Researcher: The target is a HigB family toxin from a type II toxin-antitoxin system of a Poribacteria bacterium. The site spans several strands, with adjoining loops and helical residues.

Target sequence: MQITSPQKLKDFAQRHPNSKPGLERWRELMAQANFNSIVAVREVFPHADLAKKNVPTPPGQPAREMTYTVFNIGGNKARLVTIIHYERQQVIIYKVFTHAEYEAWLKRRR

Starting minibinder: NNLSPAELRSRVEELVKERRFEDLIEFAARVAREDTTGKARDTVFEALVKAIETVDDDALVQAAYAAMFIP

Backbone model:
Amino acid sequence: MQITSPQKLKDFAQRHPNSKPGLERWRELMAQANFNSIVAVREVFPHADLAKKNVPTPPGQPAREMTYTVFNIGGNKARLVTIIHYERQQVIIYKVFTHAEYEAWLKRRR
Amino acid sequence: NNLSPAELRSRVEELVKERRFEDLIEFAARVAREDTTGKARDTVFEALVKAIETVDDDALVQAAYAAMFIP
């Protein structure tokens, strides 16, 4: 899959060096893969999780949810929040969090 | 749709900068409906990805997601 914003991994690893091996392994596996669904993702990353958020909709349009795909890096060294466009085979890195930052982000604007 | 790639990128950037997120979603939907080659959709998608890369703003990301995944 094509990875967008890989510099965010390098920036986080610089601040949190113990996350670097796990982030590099994630990048290698993701780049080689052609996942078509969360089921396929979970065959390689069994602890991959889905985080749901509401999206703005135009007036008169039904409410919509968005889905982040969240990876647990190195047994809690990092939480990697992504947007996966399966049809385009593209993974967009949104944020890389510590465990505490991720929990705070989840609680924001439910 | 007669917008050039540069005009498509500029329109996305303008709507993002002005925080006109409902208009952004409607614009992407119009482009997707009118695009016969896929090139206009690809240009809008790439502009949305670039917008996500450059900001730390959950509301923008939620709007860009909605624009990327037109039902």

Modeller: All structures and binding outcomes here are computed predictions, with no experimental measurement behind them. Each candidate carries substitutions in the binder and is compared with the parent sequence, the best design so far.

Researcher: What happens with p.Glu53His and p.Gln62Ile together?

Modeller: Glu53, in binder helix 3, touches target Thr4 and hydrogen-bonds to Ser5; Gln62, in binder helix 4, rests against target Met66. The pair is expected to hurt. The binder shifts, with histidine meeting target Lys8 and isoleucine meeting target Tyr94. Losing the Ser5 bonds may contribute, but this candidate cannot separate the substitutions.

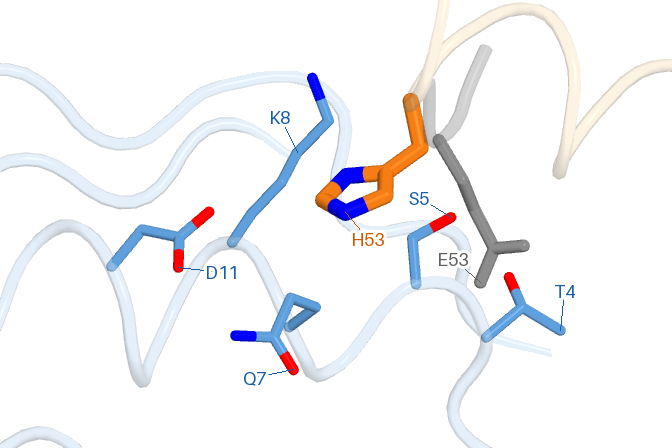
Binder p.Glu53His, old side chain gray and new orange, with target Thr4, Ser5 and Lys8 in blue. Here and below, any dashes link polar atoms that lie close in one sampled model; only those that persist from model to model count as bonds in the text.

Researcher: And p.Arg41Tyr with p.Phe69Gln?

Modeller: Binder Arg41 only grazes target Arg88, while binder Phe69 lies against target Ile83 and His85 and bonds through its backbone to Arg64. This candidate scores far below the parent sequence. No reliable binding arrangement emerges. Lost aromatic packing is plausible, though either change could be responsible.

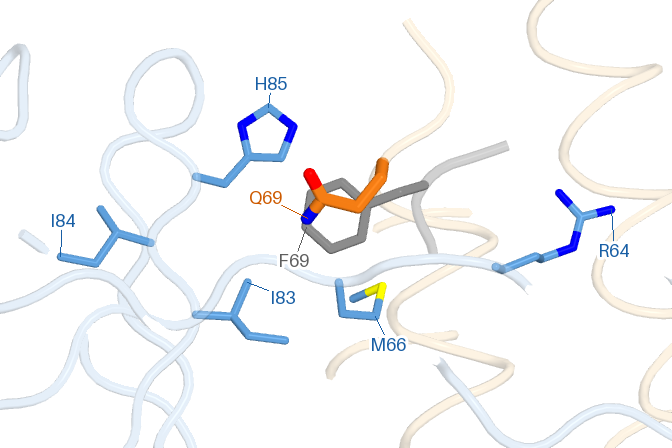
Binder p.Phe69Gln with target Arg64, Ile83 and His85.

Researcher: What about p.Ile25Gln, in helix 2?

Modeller: The isoleucine touches target Pro56. Predicted binding is essentially unchanged. Glutamine hydrogen-bonds to that proline's backbone, perhaps compensating for the lost nonpolar contact. The substitution is not kept.

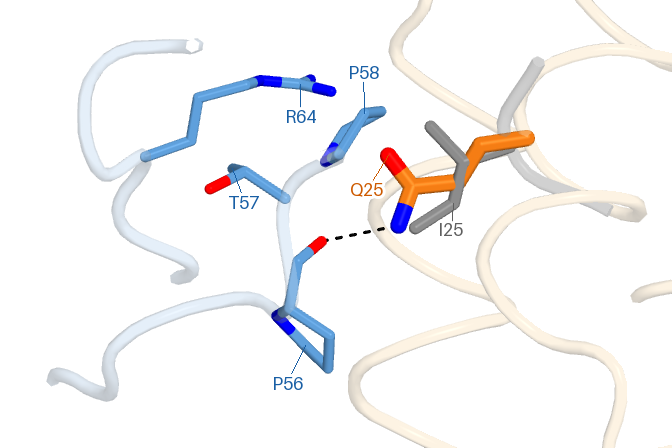
Binder p.Ile25Gln beside target Pro56, Thr57 and Pro58.

Researcher: How does p.Phe45Asn fare?

Modeller: This helix 3 ring sits against target His85, Arg88 and Gln90. Replacing it is expected to reduce affinity. Asparagine retains only the Arg88 contact, suggesting that a small polar side chain cannot cover the same surface.

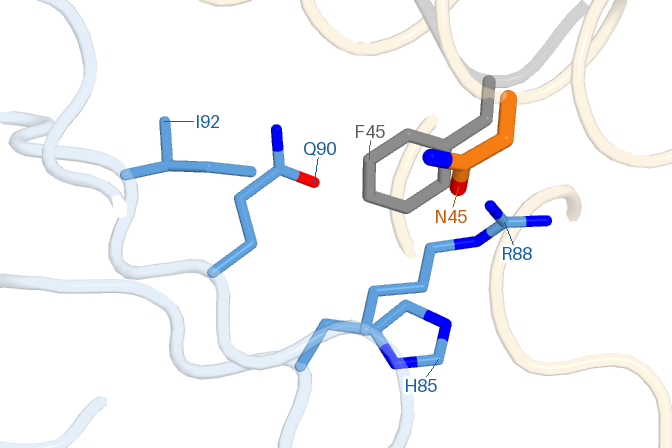
Binder p.Phe45Asn with target His85, Arg88 and Gln90.

Researcher: What does p.Ala66Tyr do?

Modeller: The alanine, in helix 4, scarcely reaches target Val55, Pro56 and Arg64. The candidate scores level with the parent sequence, which stays. Tyrosine contacts target Val55 and Pro58 and hydrogen-bonds to the Pro56 backbone, but binder Phe45 loses target His85, possibly cancelling the gain.

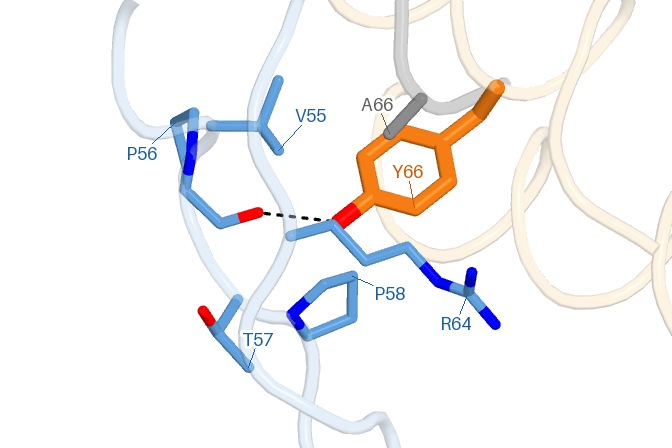
Binder p.Ala66Tyr near target Val55, Pro56 and Pro58.

Researcher: And p.Phe69Leu?

Modeller: This removes the helix 4 ring lying on target Ile83 and His85. The modelled interface deteriorates. Leucine finds no lasting contact, and the backbone bond to target Arg64 disappears, so hydrophobicity alone seems insufficient in this arrangement.

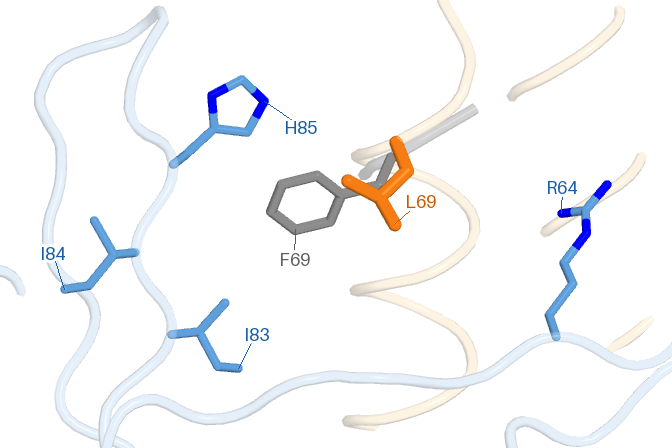
Binder p.Phe69Leu with target Arg64, Ile83 and His85.

Researcher: Suppose p.Asp42Trp accompanies p.Glu53Trp?

Modeller: In binder helix 3, Asp42 forms a salt bridge with target Arg88, and Glu53 bonds to target Ser5. The pair is predicted to destabilize the complex severely. The binder has no dependable placement. Both carboxylates give way to bulky rings, so lost polar bonds or crowding at either position could explain it.

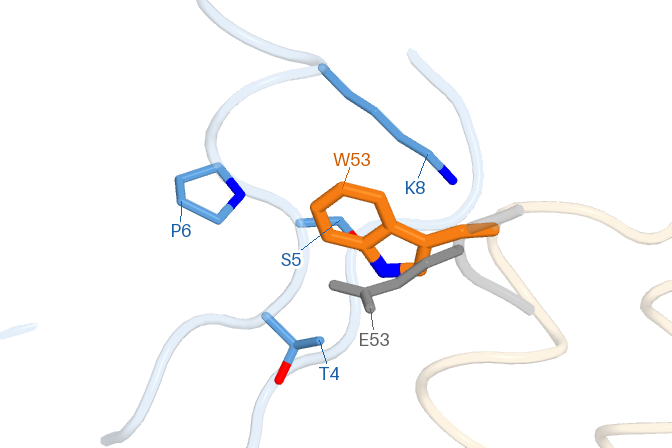
Binder p.Glu53Trp, overlaid on the parent sequence's pose, with target Thr4, Ser5 and Lys8.

Researcher: What of p.Phe45Asp plus p.Glu53His?

Modeller: The phenylalanine covers target His85, Arg88 and Gln90, and the glutamate engages target Thr4 and Ser5. Changing both is expected to hurt greatly. The new contacts are uncertain, but helix 3 may be losing two footholds at once.

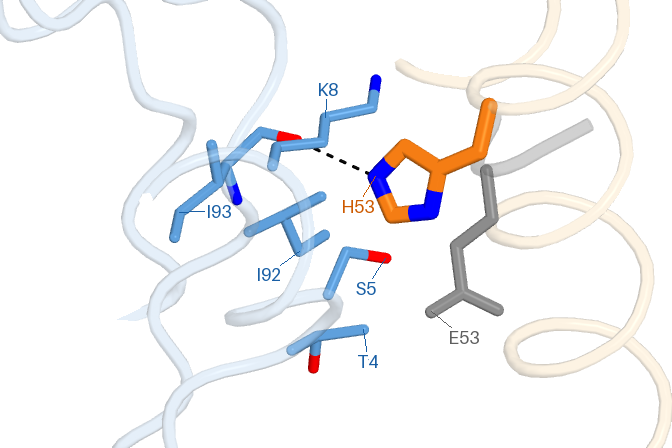
Binder p.Glu53His with target Thr4, Ser5, Lys8 and Ile92.

Researcher: How about p.Gln62Lys?

Modeller: The glutamine leans on target Met66. Expected affinity stays about the same, and the change is not adopted. Lysine keeps that contact, adds target Pro56 and Arg110, and hydrogen-bonds to the backbones of target Asn54 and Arg110. These extra contacts do not explain the flat result.

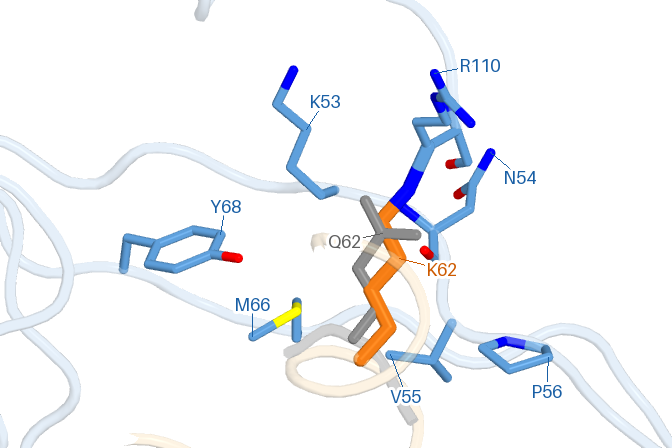
Binder p.Gln62Lys among target Asn54, Pro56, Met66 and Arg110.

Researcher: And p.Met68Arg with p.Phe69Tyr?

Modeller: In helix 4, the methionine contacts target Ile92, and the phenylalanine contacts target Ile83 and His85. The modelled interface deteriorates sharply. Neither replacement holds a stable contact. Added charge and polarity may suit this largely nonpolar patch poorly, though their separate effects are unknown.

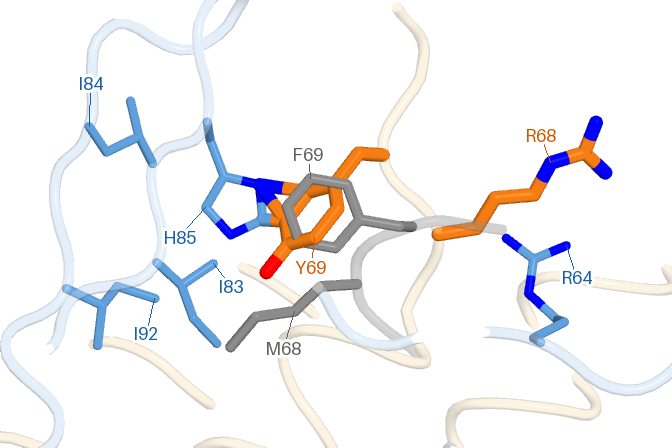
Binder p.Met68Arg and p.Phe69Tyr with target Ile83, His85 and Ile92.

Researcher: What follows from p.Phe45Arg?

Modeller: The original ring spans target His85, Arg88 and Gln90. This substitution is expected to reduce affinity greatly. The binder cannot be placed with confidence, perhaps because arginine sacrifices ring packing while bringing positive charge beside target Arg88.

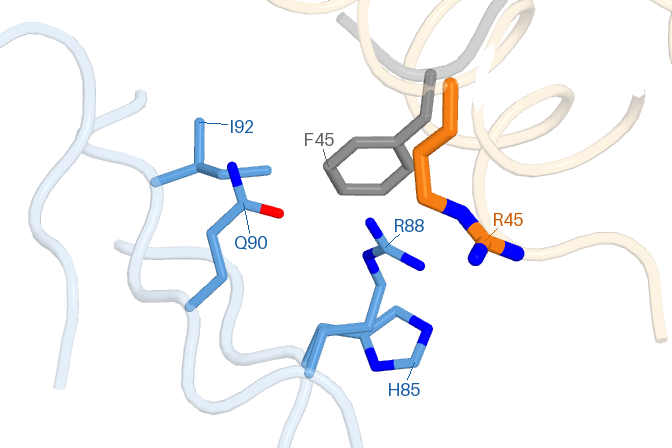
Binder p.Phe45Arg with target His85, Arg88 and Gln90.

Researcher: And p.Asp58Trp?

Modeller: This helix 4 aspartate hydrogen-bonds to target Tyr94 and Trp105 and pairs with target Arg108. The candidate scores far below the parent sequence. No trustworthy arrangement remains, probably because a large neutral ring cannot reproduce that compact polar network.

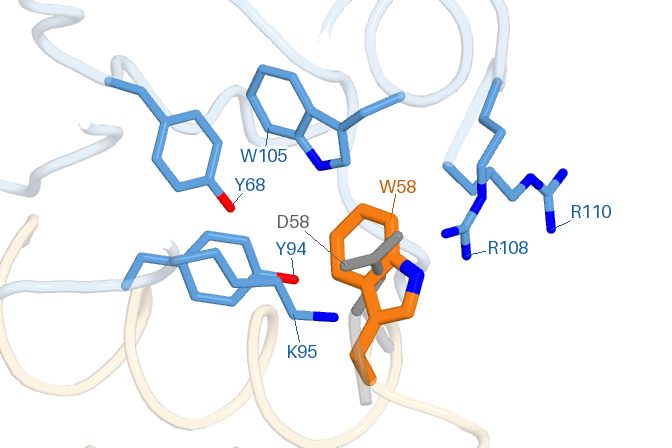
Binder p.Asp58Trp near target Tyr94, Trp105 and Arg108.

Researcher: What about p.Phe45Leu with p.Ile70Glu?

Modeller: Binder Phe45 occupies the patch around target Arg88, whereas Ile70, in the binder's tail, has no regular partner. Together the changes are predicted to destabilize the complex strongly. The binding geometry is unresolved. Leucine may cover too little surface, but the added charge could also matter.

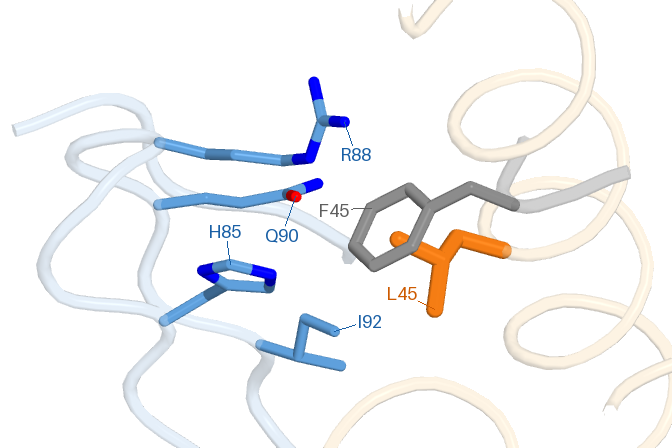
Binder p.Phe45Leu with target His85, Arg88 and Gln90.

Researcher: How does p.Glu53His behave alone?

Modeller: The glutamate bonds to both the side chain and backbone of target Ser5. Its replacement is expected to hurt badly. No convincing placement appears, and histidine plausibly cannot supply the same bonds. The earlier pairing with p.Gln62Ile suffers less, possibly because that binder finds a shifted position.

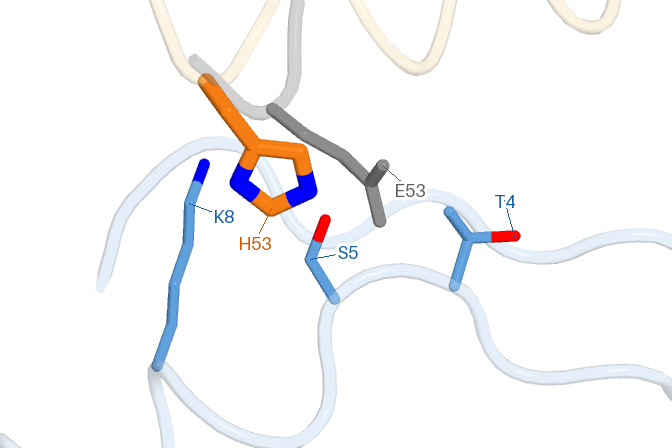
Binder p.Glu53His, overlaid on the parent sequence's pose, with target Thr4, Ser5 and Lys8.

Researcher: What does p.Val49Leu do?

Modeller: The valine, in helix 3, touches target Thr4. The modelled interface improves, and this candidate becomes the parent sequence. Leucine instead meets target Gln90 and Ile92, suggesting that its longer nonpolar side chain fits this strand better. Binder Met68 also gains a backbone bond to target His85, while binder Asp58 loses its bond to target Tyr94.

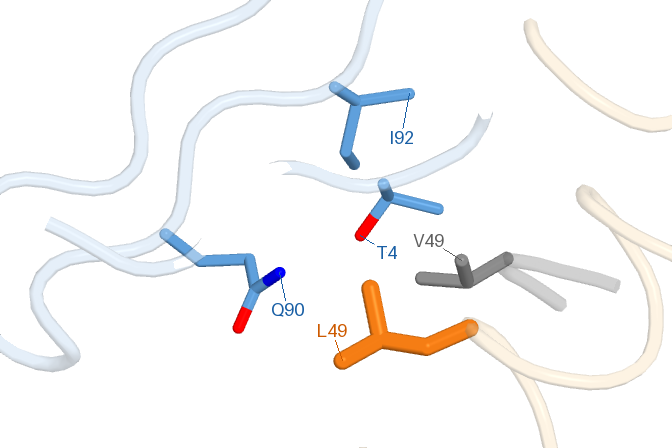
Binder p.Val49Leu with target Thr4, Gln90 and Ile92.

Researcher: And p.Gln62Asn with p.Ala63Val?

Modeller: Binder Gln62 now contacts target Pro56 and Met66, and binder Ala63 just brushes that proline. The pair is expected to enhance affinity greatly, and both are carried forward. Asparagine hydrogen-bonds to the target Pro56 backbone; valine has no persistent contact. The binder shifts: its Glu22 forms a salt bridge with target Arg64, its Ile25 meets the same arginine, and its Asp57 reaches target Lys95. Binder Asp56 and Asp58 lose salt bridges to target Lys8 and Lys95, respectively. The repositioning may explain the gain, but neither substitution can be credited alone.

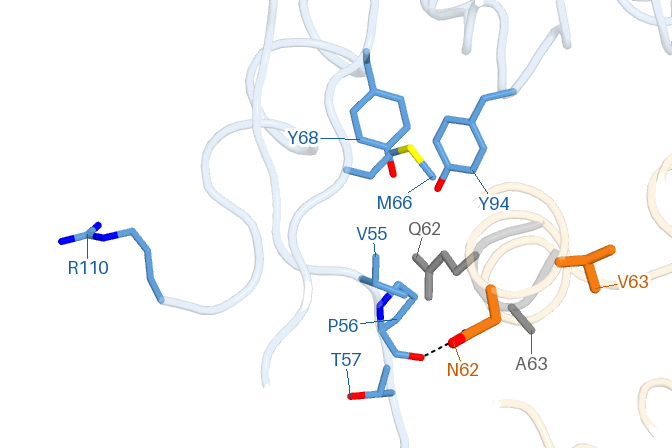
Binder p.Gln62Asn and p.Ala63Val near target Val55, Pro56 and Met66.

Researcher: How does p.Met68Leu fare?

Modeller: The methionine now rests on target Ile84 and His85. Predicted binding hardly changes, so the parent sequence stands. Leucine contacts target Met66, Ile83 and His85, and binder Ala64 also reaches Ile83, apparently an even exchange of nonpolar packing.

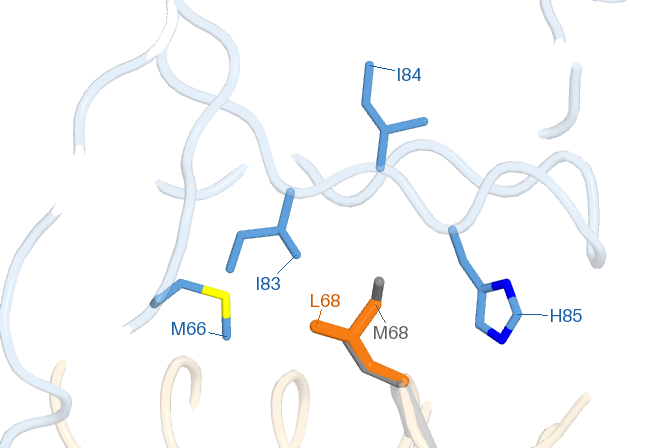
Binder p.Met68Leu with target Met66, Ile83, Ile84 and His85.

Researcher: Which design is best overall?

Modeller: The one carrying p.Val49Leu, p.Gln62Asn and p.Ala63Val scores far above the start, with a confidently predicted interface.

Its sequence: NNLSPAELRSRVEELVKERRFEDLIEFAARVAREDTTGKARDTVFEALLKAIETVDDDALVNVAYAAMFIP

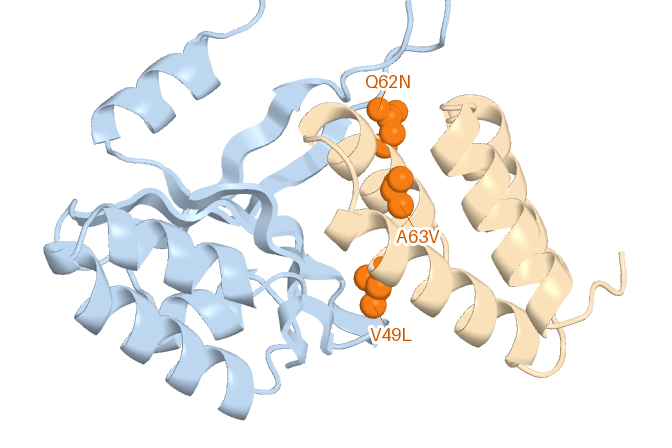
The final complex, with the target pale blue, the binder pale orange and side chains differing from the start as orange spheres.

Researcher: What does this target want from a binder?

Modeller: On binder helix 3, the predictions favor aromatic Phe45 against target His85, Arg88 and Gln90, and nonpolar Leu49 against target Gln90 and Ile92. Acidic binder residues Glu22, Asp42 and Asp57 pair with target Arg64, Arg88 and Lys95, respectively.

On helix 4, they favor Asn62, bonded to the target Pro56 backbone, together with Val63. Binder Val61 and Tyr65 cover target Val55 and Met66, though neither is varied, and methionine or leucine serves at binder position 68.

The predictions argue against small polar or charged replacements for binder Phe45. In the starting arrangement they also favor keeping binder Glu53, Asp58 and Phe69, although their original contacts are absent from the final interface. Extra contacts alone, as with binder Lys62 or Tyr66, bring no predicted advantage.